The target was the group-specific protein from Exiguobacterium.

Target sequence: MKLYIASRFDHTLTVRWLRDELRLRGHDLTYDWTMNDRAEDPEALRNIGLSEFEAVQQADAFVLVLPAGKSSHVELGVALATNRPIYLCMPDATYFTGPLASTFYHIGRTTPCFGTKEEWLTQIIADRSPEEQLTS

Starting antibody Fv, with heavy (HC) and light (LC) chains each numbered sequentially: VH: EVKLVESGGGLVQPGGSLRLSCATSGFTLSSAIMAWVRQPPGKALEWLAFIINGSKDSTTDYSASVKGRFTISRDNSQSILYLQMNTLRAEDSATYYCARVADFDEFYEYWGQGTLVTVSA VL: QVLMTQTPLSLPVSLGDQASISCRSSQSLEDDDGLNDLEWYLQKPGQSPKLLIYKASNRFSGVPDRFSGSGSGTDFTLKISRVEAEDLGVYYCFQGWYEPQTFGGGTKLEIK

Computed backbone of the complex, before any changes:
């Protein structure tokens, strides 16, 4: 399975953790923005934006690690419009039903995943690859 | 409760080696993002290394000051984080802390008490 | 590498005084959403650092409300409205936005 994982820059280590754990299980990313250099010039921004826009549309599933910024929510919009399965990863339900929540978290093929990064991963694997959730 | 306890510090000659240990409890080490940070006597804190993924393969990162000389690793079965320090220099003399990085916001939420390393001729 | 410059280096106070500590970064710590990725730590004598403030202005769990953080971009301030004995120690600002992560040089809060 190929995924796109969106979040803010200050979640870089958590996104890299998810990436590597998914890769250990035979999955991969359509694009890894955590490896980008910081870009400020228009040509670099355009190239990154085109890559991210295409990568969201090519993903088998879209993952949003909340809280996230404006660009990540644009990518959520792309995933909703292209009917991708969406996993909303957040520490607790206040990001899903509280004052920080977006109405767009409650439409499309969205699945909320609460708790730790390990709990998010377990939920995503259980939903996308049911045979992998059994580790006895 | 989360606990981090460093050990293995001491006196070492320039060019020598030392391995620091950080005993962890109260969380699953293999799932944690961990760091080493040092503080020379009377000076500011300096980040040294991250270990991000630890279930099988580890993603690691190092500051330029220690890259190639220091190695971060962990033994998940014993819940111990390590810092192997080779080719030690006088400027490596410091108190060494292990720390757990928060999953969100990427600050250091838990710190050990520190272990002192003195590199002297 | 992002330089974090703290002033003053030493801040002598009387108990009950207001204290103000400054941190300046060599590059903006503000993202395109207006979030400032700046932390404040306190290291009490003989102890490891403890987090006080994250994202420039948010108090960490258990931190008294006499601590407040403010600022944006390159200029940040930590204020203590009424200094208590337990507040003495060295205060560090920290940025994790740019690799490598960097700490400020520290501000020692001490009794006059």
């Amino acid at each position: 399975m190929k995924l796109y994982i969106a979040s803010r820059f200050d979640h870089t280590l958590t996104v890299r953790w998810l990436r590597d754990e998914l890769r250990l299980r035979g999955h991969d990313l359509t694009y890894d923005w955590t490896m980008n250099d910081r870009a400020e010039d228009p040509e670099a921004l355009r190239n990154i934006g085109l890559s991210e826009f295409e990568a969201v549309q090519q993903a088998d599933a879209f993952v949003l690690v909340l809280p996230a910024g404006k660009s990540s929510h644009v990518e959520l919009g792309v995933a909703l419009a292209t009917n991708r399965p969406i996993y909303l990863c957040m520490p607790d339900a206040t990001y899903f039903t509280g004052p920080l929540a977006s109405t767009f978290y409650h439409i499309g093929r969205t699945t909320p995943c609460f708790g730790t990064k390990e709990e998010w991963l377990t939920q995503i694997i259980a939903d996308r690859s049911p045979e992998e959730q059994l580790t006895s | 409760e989360v606990k981090l306890v460093e050990s293995g510090g001491g006196l070492v000659q320039p060019g020598g080696s030392l391995r620091l240990s950080c005993a962890t409890s109260g969380f699953t080490l293999s799932s944690a993002i961990m760091a080493w940070v040092r503080q020379p006597p009377g000076k500011a804190l300096e980040w040294l290394a991250f270990i991000i993924n630890g279930s099988k393969d580890s993603t690691t990162d190092y500051s330029a000051s220690v890259k190639g000389r220091f190695t971060i690793s962990r033994d998940n079965s014993q819940s111990i984080l390590y810092l192997q320090m080779n080719t030690l220099r006088a400027e490596d003399s410091a108190t060494y802390y292990c720390a757990r990085v928060a999953d969100f916001d990427e600050f250091y939420e838990y710190w050990g008490q520190g272990t002192l390393v003195t590199v002297s001729a | 590498q992002v330089l974090m410059t703290q002033t003053p280096l030493s801040l002598p106070v009387s108990l009950g005084d207001q204290a103000s500590i400054s941190c300046r970064s060599s590059q903006s710590l503000e993202d395109d959403d207006g979030l400032n990725d700046l932390e404040w730590y306190l290291q009490k004598p003989g102890q490891s650092p403890k987090l006080l403030i994250y994202k420039a202005s948010n108090r960490f769990s258990g931190v008294p409300d006499r601590f407040s953080g403010s600022g944006s971009g390159t200029d940040f301030t930590l204020k203590i409205s009424r200094v208590e004995a337990e507040d003495l120690g060295v205060y560090y600002c920290f940025q994790g936005w740019y690799e490598p992560q960097t700490f400020g040089g520290g501000t020692k809060l001490e009794i006059k």

All structures and binding outcomes here were predicted by computer, and none was measured.

The first mutant combined HC D57T, LC D33W and LC W97L, and its predicted affinity fell sharply. In CDR-L1, LC D33 had rested against target G69 and K70 and hydrogen-bonded to the K70 backbone; the bulky tryptophan lay against P67, A68 and H73 instead. In CDR-L3, leucine only grazed target F9 and R38, which LC W97 had engaged. HC 57 made no lasting contact either way, so the light-chain changes seemed the likelier causes.

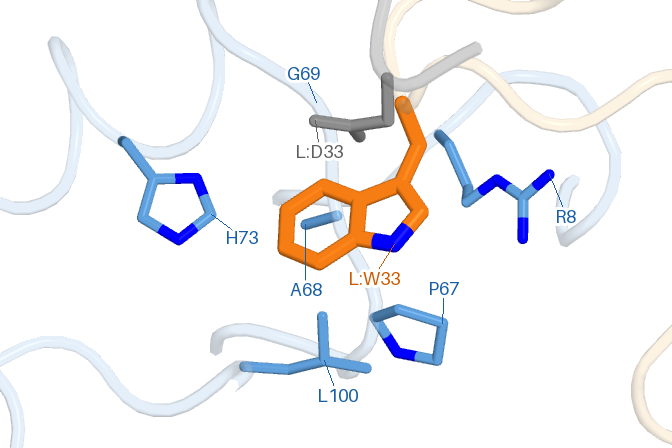
LC D33W near target P67, A68, G69 and H73, with the old binder overlaid on the new pose (old side chain gray, new orange, target blue). Throughout, dashed lines are the polar contacts of just the one model drawn; the text goes by what most predictions agree on, which may be fewer bonds.

With HC I52V and HC F104W, the modelled interaction got much weaker. HC I52, in CDR-H2, had covered L13 and W17 on a target helix, whereas the shorter valine reached only W17. In CDR-H3, tryptophan kept the phenylalanine's contacts with target P91 and W120 and added H11 and P67, suggesting that the cost lay more with the valine.

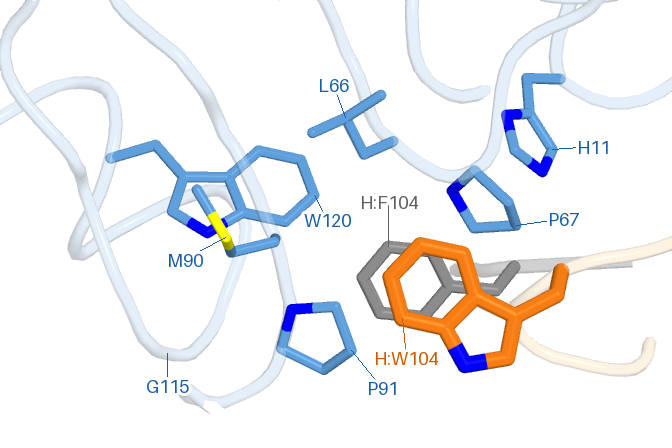
HC F104W among target H11, P67, P91 and W120.

HC S31K, HC F104W and LC D37Y together left predicted affinity about level. Lysine in CDR-H1 kept a backbone hydrogen bond to target K117 but lost the serine's bonds to W17 and E118. The tryptophan again met target P91 and W120, and tyrosine replaced a negative charge beside target D10 with a packing contact. Gains and losses may have cancelled.

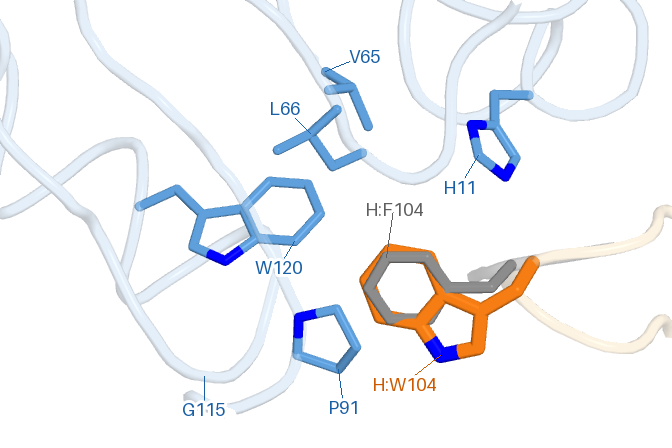
HC F104W beside target H11, P91 and W120.

A mutant carrying HC F104W and LC D33Q was predicted to bind worse. Glutamine still touched target G69 but gave up the aspartate's hold on K70. The tryptophan gained a backbone hydrogen bond to target H11 but lost W120, and the salt bridge to target R8 passed from HC D105 to LC D31. Either change could have been responsible.

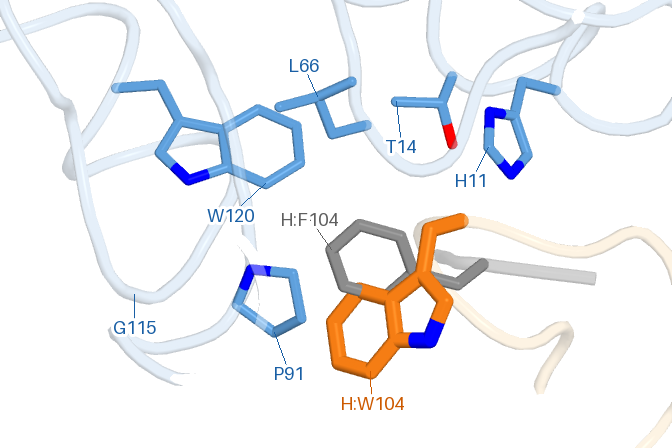
HC F104W with target H11, P91 and W120.

HC I33V, HC V101I and LC L35P ranked lower. Valine at HC 33 preserved the contact with target L13, and the longer isoleucine at HC 101 now reached it too. Proline, however, lost the leucine's contact with target R8 and may have constrained CDR-L1.

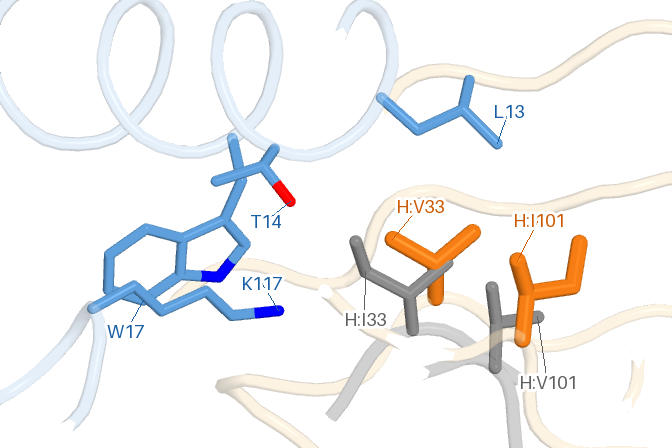
HC I33V and HC V101I near target L13 and W17.

Predicted affinity rose with HC N53S, LC D32E and LC D37S. LC D32 had only bonded through its backbone to target K70; the longer glutamate also lay against K70 and S71 and hydrogen-bonded to both. Serine at LC 37 removed the acid beside target D10, probably easing repulsion. Serine at HC 53 stayed against target D20 but lost the bond to E21. All three changes were carried forward in the best design so far.

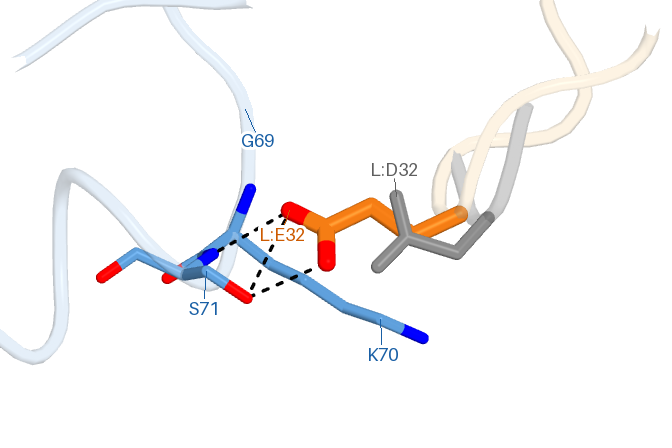
LC D32E beside target G69, K70 and S71.

The mutant with LC E32K, LC K55Y and LC W97K was predicted to bind far more weakly. Lysine at LC 32 all but lost target K70 and S71. In CDR-L2, tyrosine hydrogen-bonded to target R8 and D10 but sacrificed the salt bridge to D10. Lysine at LC 97 replaced a ring lying against target F9, D10 and R38 with a positive charge near R38. The new lysines probably suited these basic surroundings poorly.

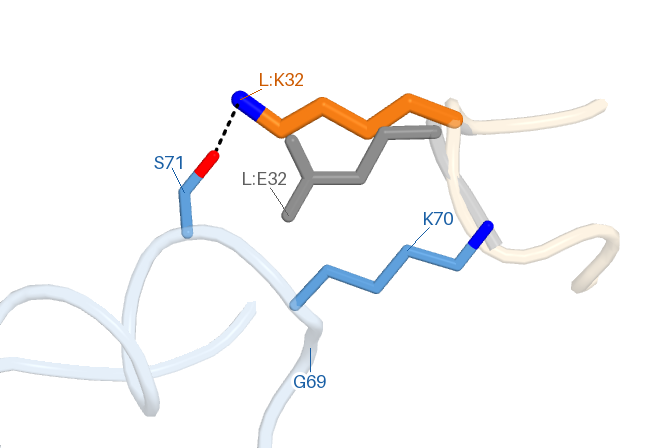
LC E32K beside target G69, K70 and S71.

HC S55E, HC F104D and LC L35P weakened the modelled interaction. Aspartate at HC 104 kept the backbone bond to target H11 but lost P91 and W120, a nonpolar surface likely to disfavor a charge. Glutamate at HC 55, like serine, scarcely reached target E21. Proline exchanged packing against target R8 for a backbone hydrogen bond, while nearby LC D33 let go of target G69 and K70.

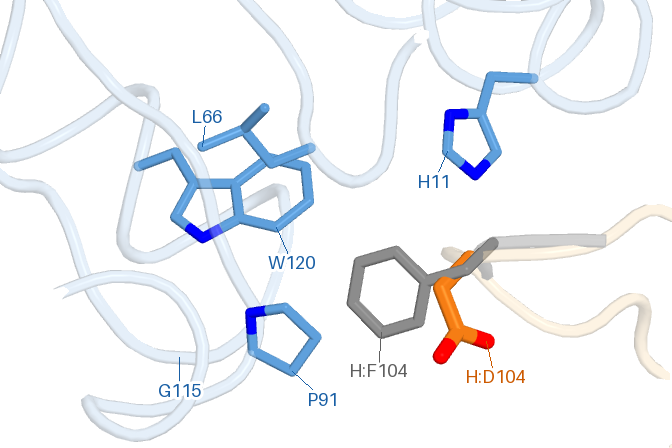
HC F104D near target H11, P91 and W120.

For HC G54Q, HC V101K and HC D103R, predicted affinity dropped steeply. HC D103 had formed a salt bridge with target K117, while HC V101 and HC G54 had just brushed target L13 and E21, respectively. New positive charges near that lysine and leucine may have been unfavorable, but the mutant could not be placed reliably, so its contacts offered no explanation.

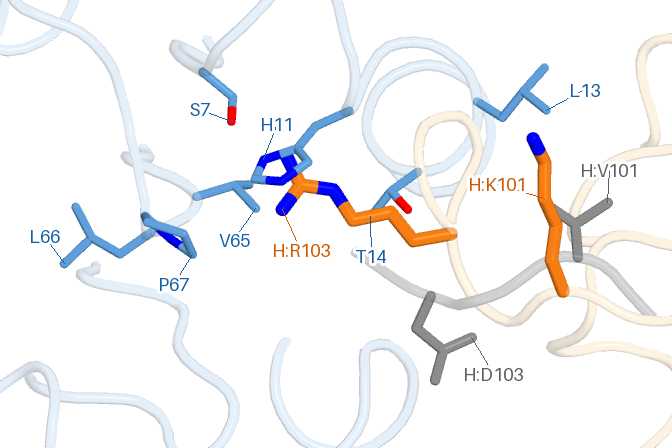
HC D103R and HC V101K overlaid on the earlier design's pose, near target H11, L13 and T14.

Pairing HC I52V with LC D33G gave a mutant that ranked far lower. Valine retained target R16 and W17 but again fell short of L13. Glycine, lacking a side chain, lost both target G69 and the hydrogen bond to the K70 backbone. Trimming either side chain could plausibly have loosened the fit.

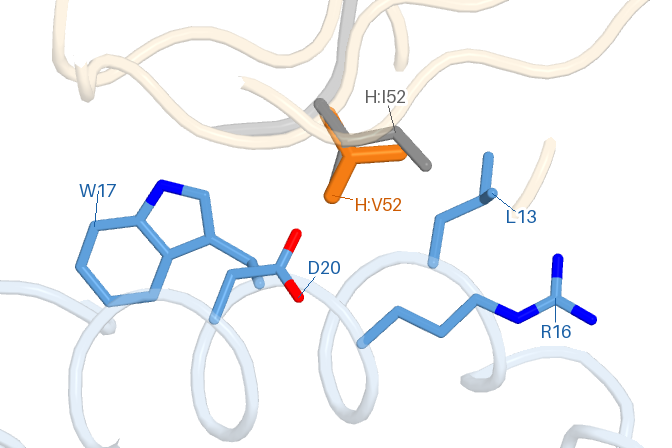
HC I52V against target L13, R16 and W17.

HC I52Q, LC K55W and LC Y98Q were together predicted to bind worse. Glutamine at HC 52 stayed on target W17 but traded nonpolar contact with L13 for a hydrogen bond to its backbone, and lost R16. Tryptophan at LC 55 forfeited the salt bridge to target D10, while glutamine at LC 98 still met target R38. The pose shifted, and HC S31 lost its bonds to target W17, K117 and E118, making the cause hard to locate.

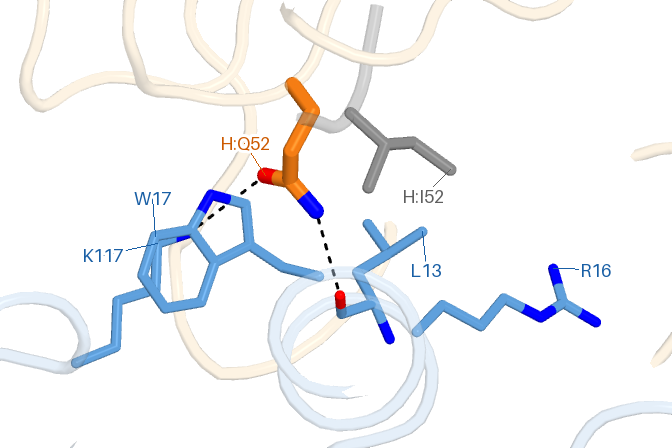
HC I52Q near target L13, R16, W17 and K117.

The modelled interaction was essentially unchanged by HC F50M, HC E106A and LC L35Y. Methionine kept the contact with target L13, and tyrosine the one with R8. HC E106 had lain against target D10, T12 and L13 and bonded to the backbone of the latter two, all of which alanine lost. A new contact between HC F107 and target L13 may have compensated, but the contacts did not clearly explain this tolerance.

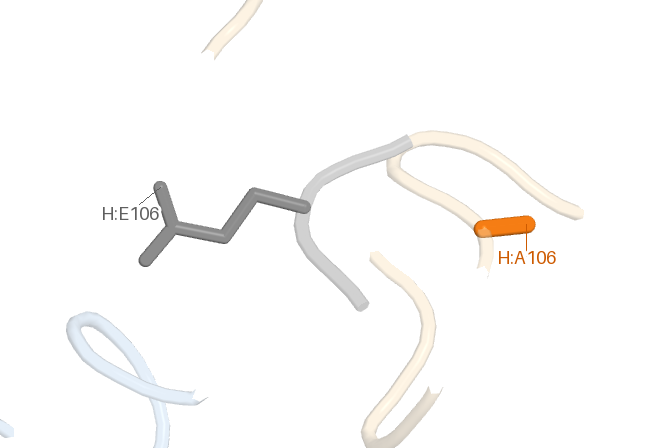
HC E106A, with the old binder overlaid on the new pose and no target residue close enough to draw.

With LC L35I and LC W97F, the design was predicted to bind more tightly. Isoleucine lay against target R8 as leucine had. Phenylalanine kept target F9 and R38, released D10 and restored a backbone hydrogen bond to R38 seen in the starting design. The smaller ring may have fitted these target loops better, although its effect was not isolated. Both changes joined the best design so far.

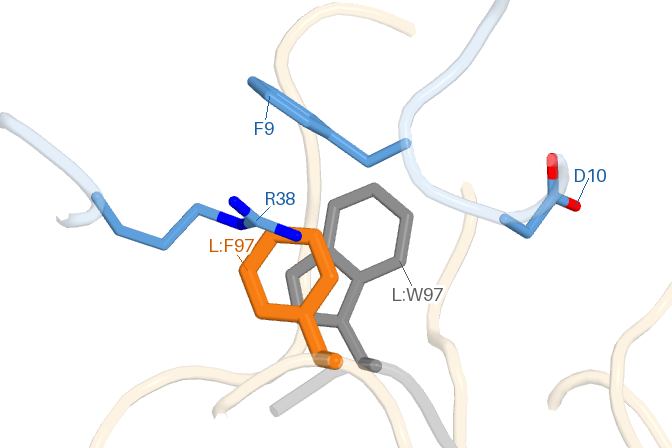
LC W97F among target F9, D10 and R38.

HC I52S, HC F104N and LC F97Y lowered predicted affinity greatly. Serine abandoned the isoleucine's contacts with target R16 and W17. Asparagine hydrogen-bonded to target H11 and T14 but left P91 and W120. Tyrosine reproduced the phenylalanine's contacts at LC 97, so the loss of nonpolar packing in the heavy chain seemed the likelier cause.

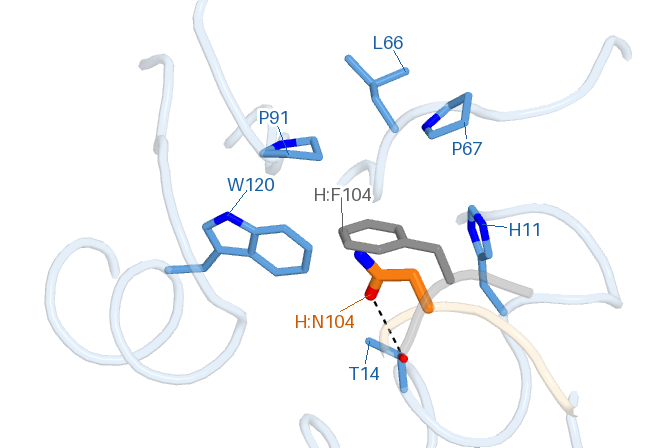
HC F104N near target H11, T14, P91 and W120.

HC L29F, HC S55F and HC F104W made the modelled interaction stronger. HC S55 had hardly reached target L24, whereas phenylalanine spread over D20, R23 and L24 along the helix. Tryptophan kept target P91 and W120, HC 29 stayed off the interface, and HC D103 lost its salt bridge to target K117. Since HC F104W had brought no gain in earlier combinations, the new ring at HC 55 was the likeliest contributor. All three changes were kept.

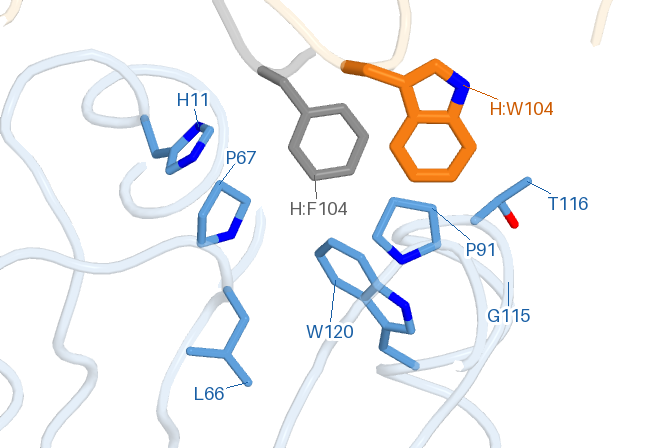
HC F104W beside target H11, P91 and W120.

That mutant was the best overall, with a confidently modelled interface, and was predicted to bind far better than the start. It carried HC L29F, N53S, S55F and F104W, and LC D32E, L35I, D37S and W97F.

Final sequence: VH: EVKLVESGGGLVQPGGSLRLSCATSGFTFSSAIMAWVRQPPGKALEWLAFIISGFKDSTTDYSASVKGRFTISRDNSQSILYLQMNTLRAEDSATYYCARVADWDEFYEYWGQGTLVTVSA VL: QVLMTQTPLSLPVSLGDQASISCRSSQSLEDEDGINSLEWYLQKPGQSPKLLIYKASNRFSGVPDRFSGSGSGTDFTLKISRVEAEDLGVYYCFQGFYEPQTFGGGTKLEIK

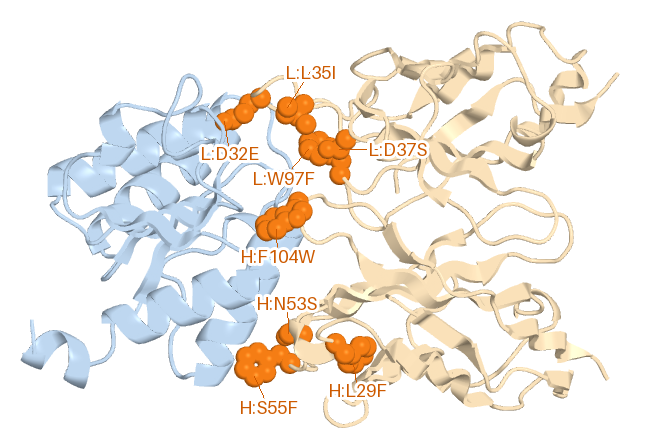
The final complex, with the target pale blue, the binder pale orange and side chains that differ from the start as orange spheres.

Although changes were never tested singly, the predictions favored nonpolar cover for the target helix running from L13 to L24: isoleucine at HC 52, phenylalanine at HC 55, and supporting hydrophobic residues at HC 33, 50 and 101. They also favored an aromatic ring at HC 104 against target P91 and W120, and phenylalanine at LC 97 against target F9 and R38.

On the polar side, they favored glutamate at LC 32 and aspartate at LC 33 for hydrogen bonds around target K70 and S71. Target D10 appeared best matched by lysine at LC 55 and a neutral residue at LC 37, with isoleucine at LC 35 covering target R8. The contacts of HC E106 and the salt bridge of HC D103 looked less essential.

Lower predicted affinity accompanied smaller or polar residues at HC 52, small polar ones at HC 104, proline at LC 35, and every replacement tried for LC D33 or LC K55. The predictions also argued against positive charges at LC 32, LC 97, HC 101 and HC 103.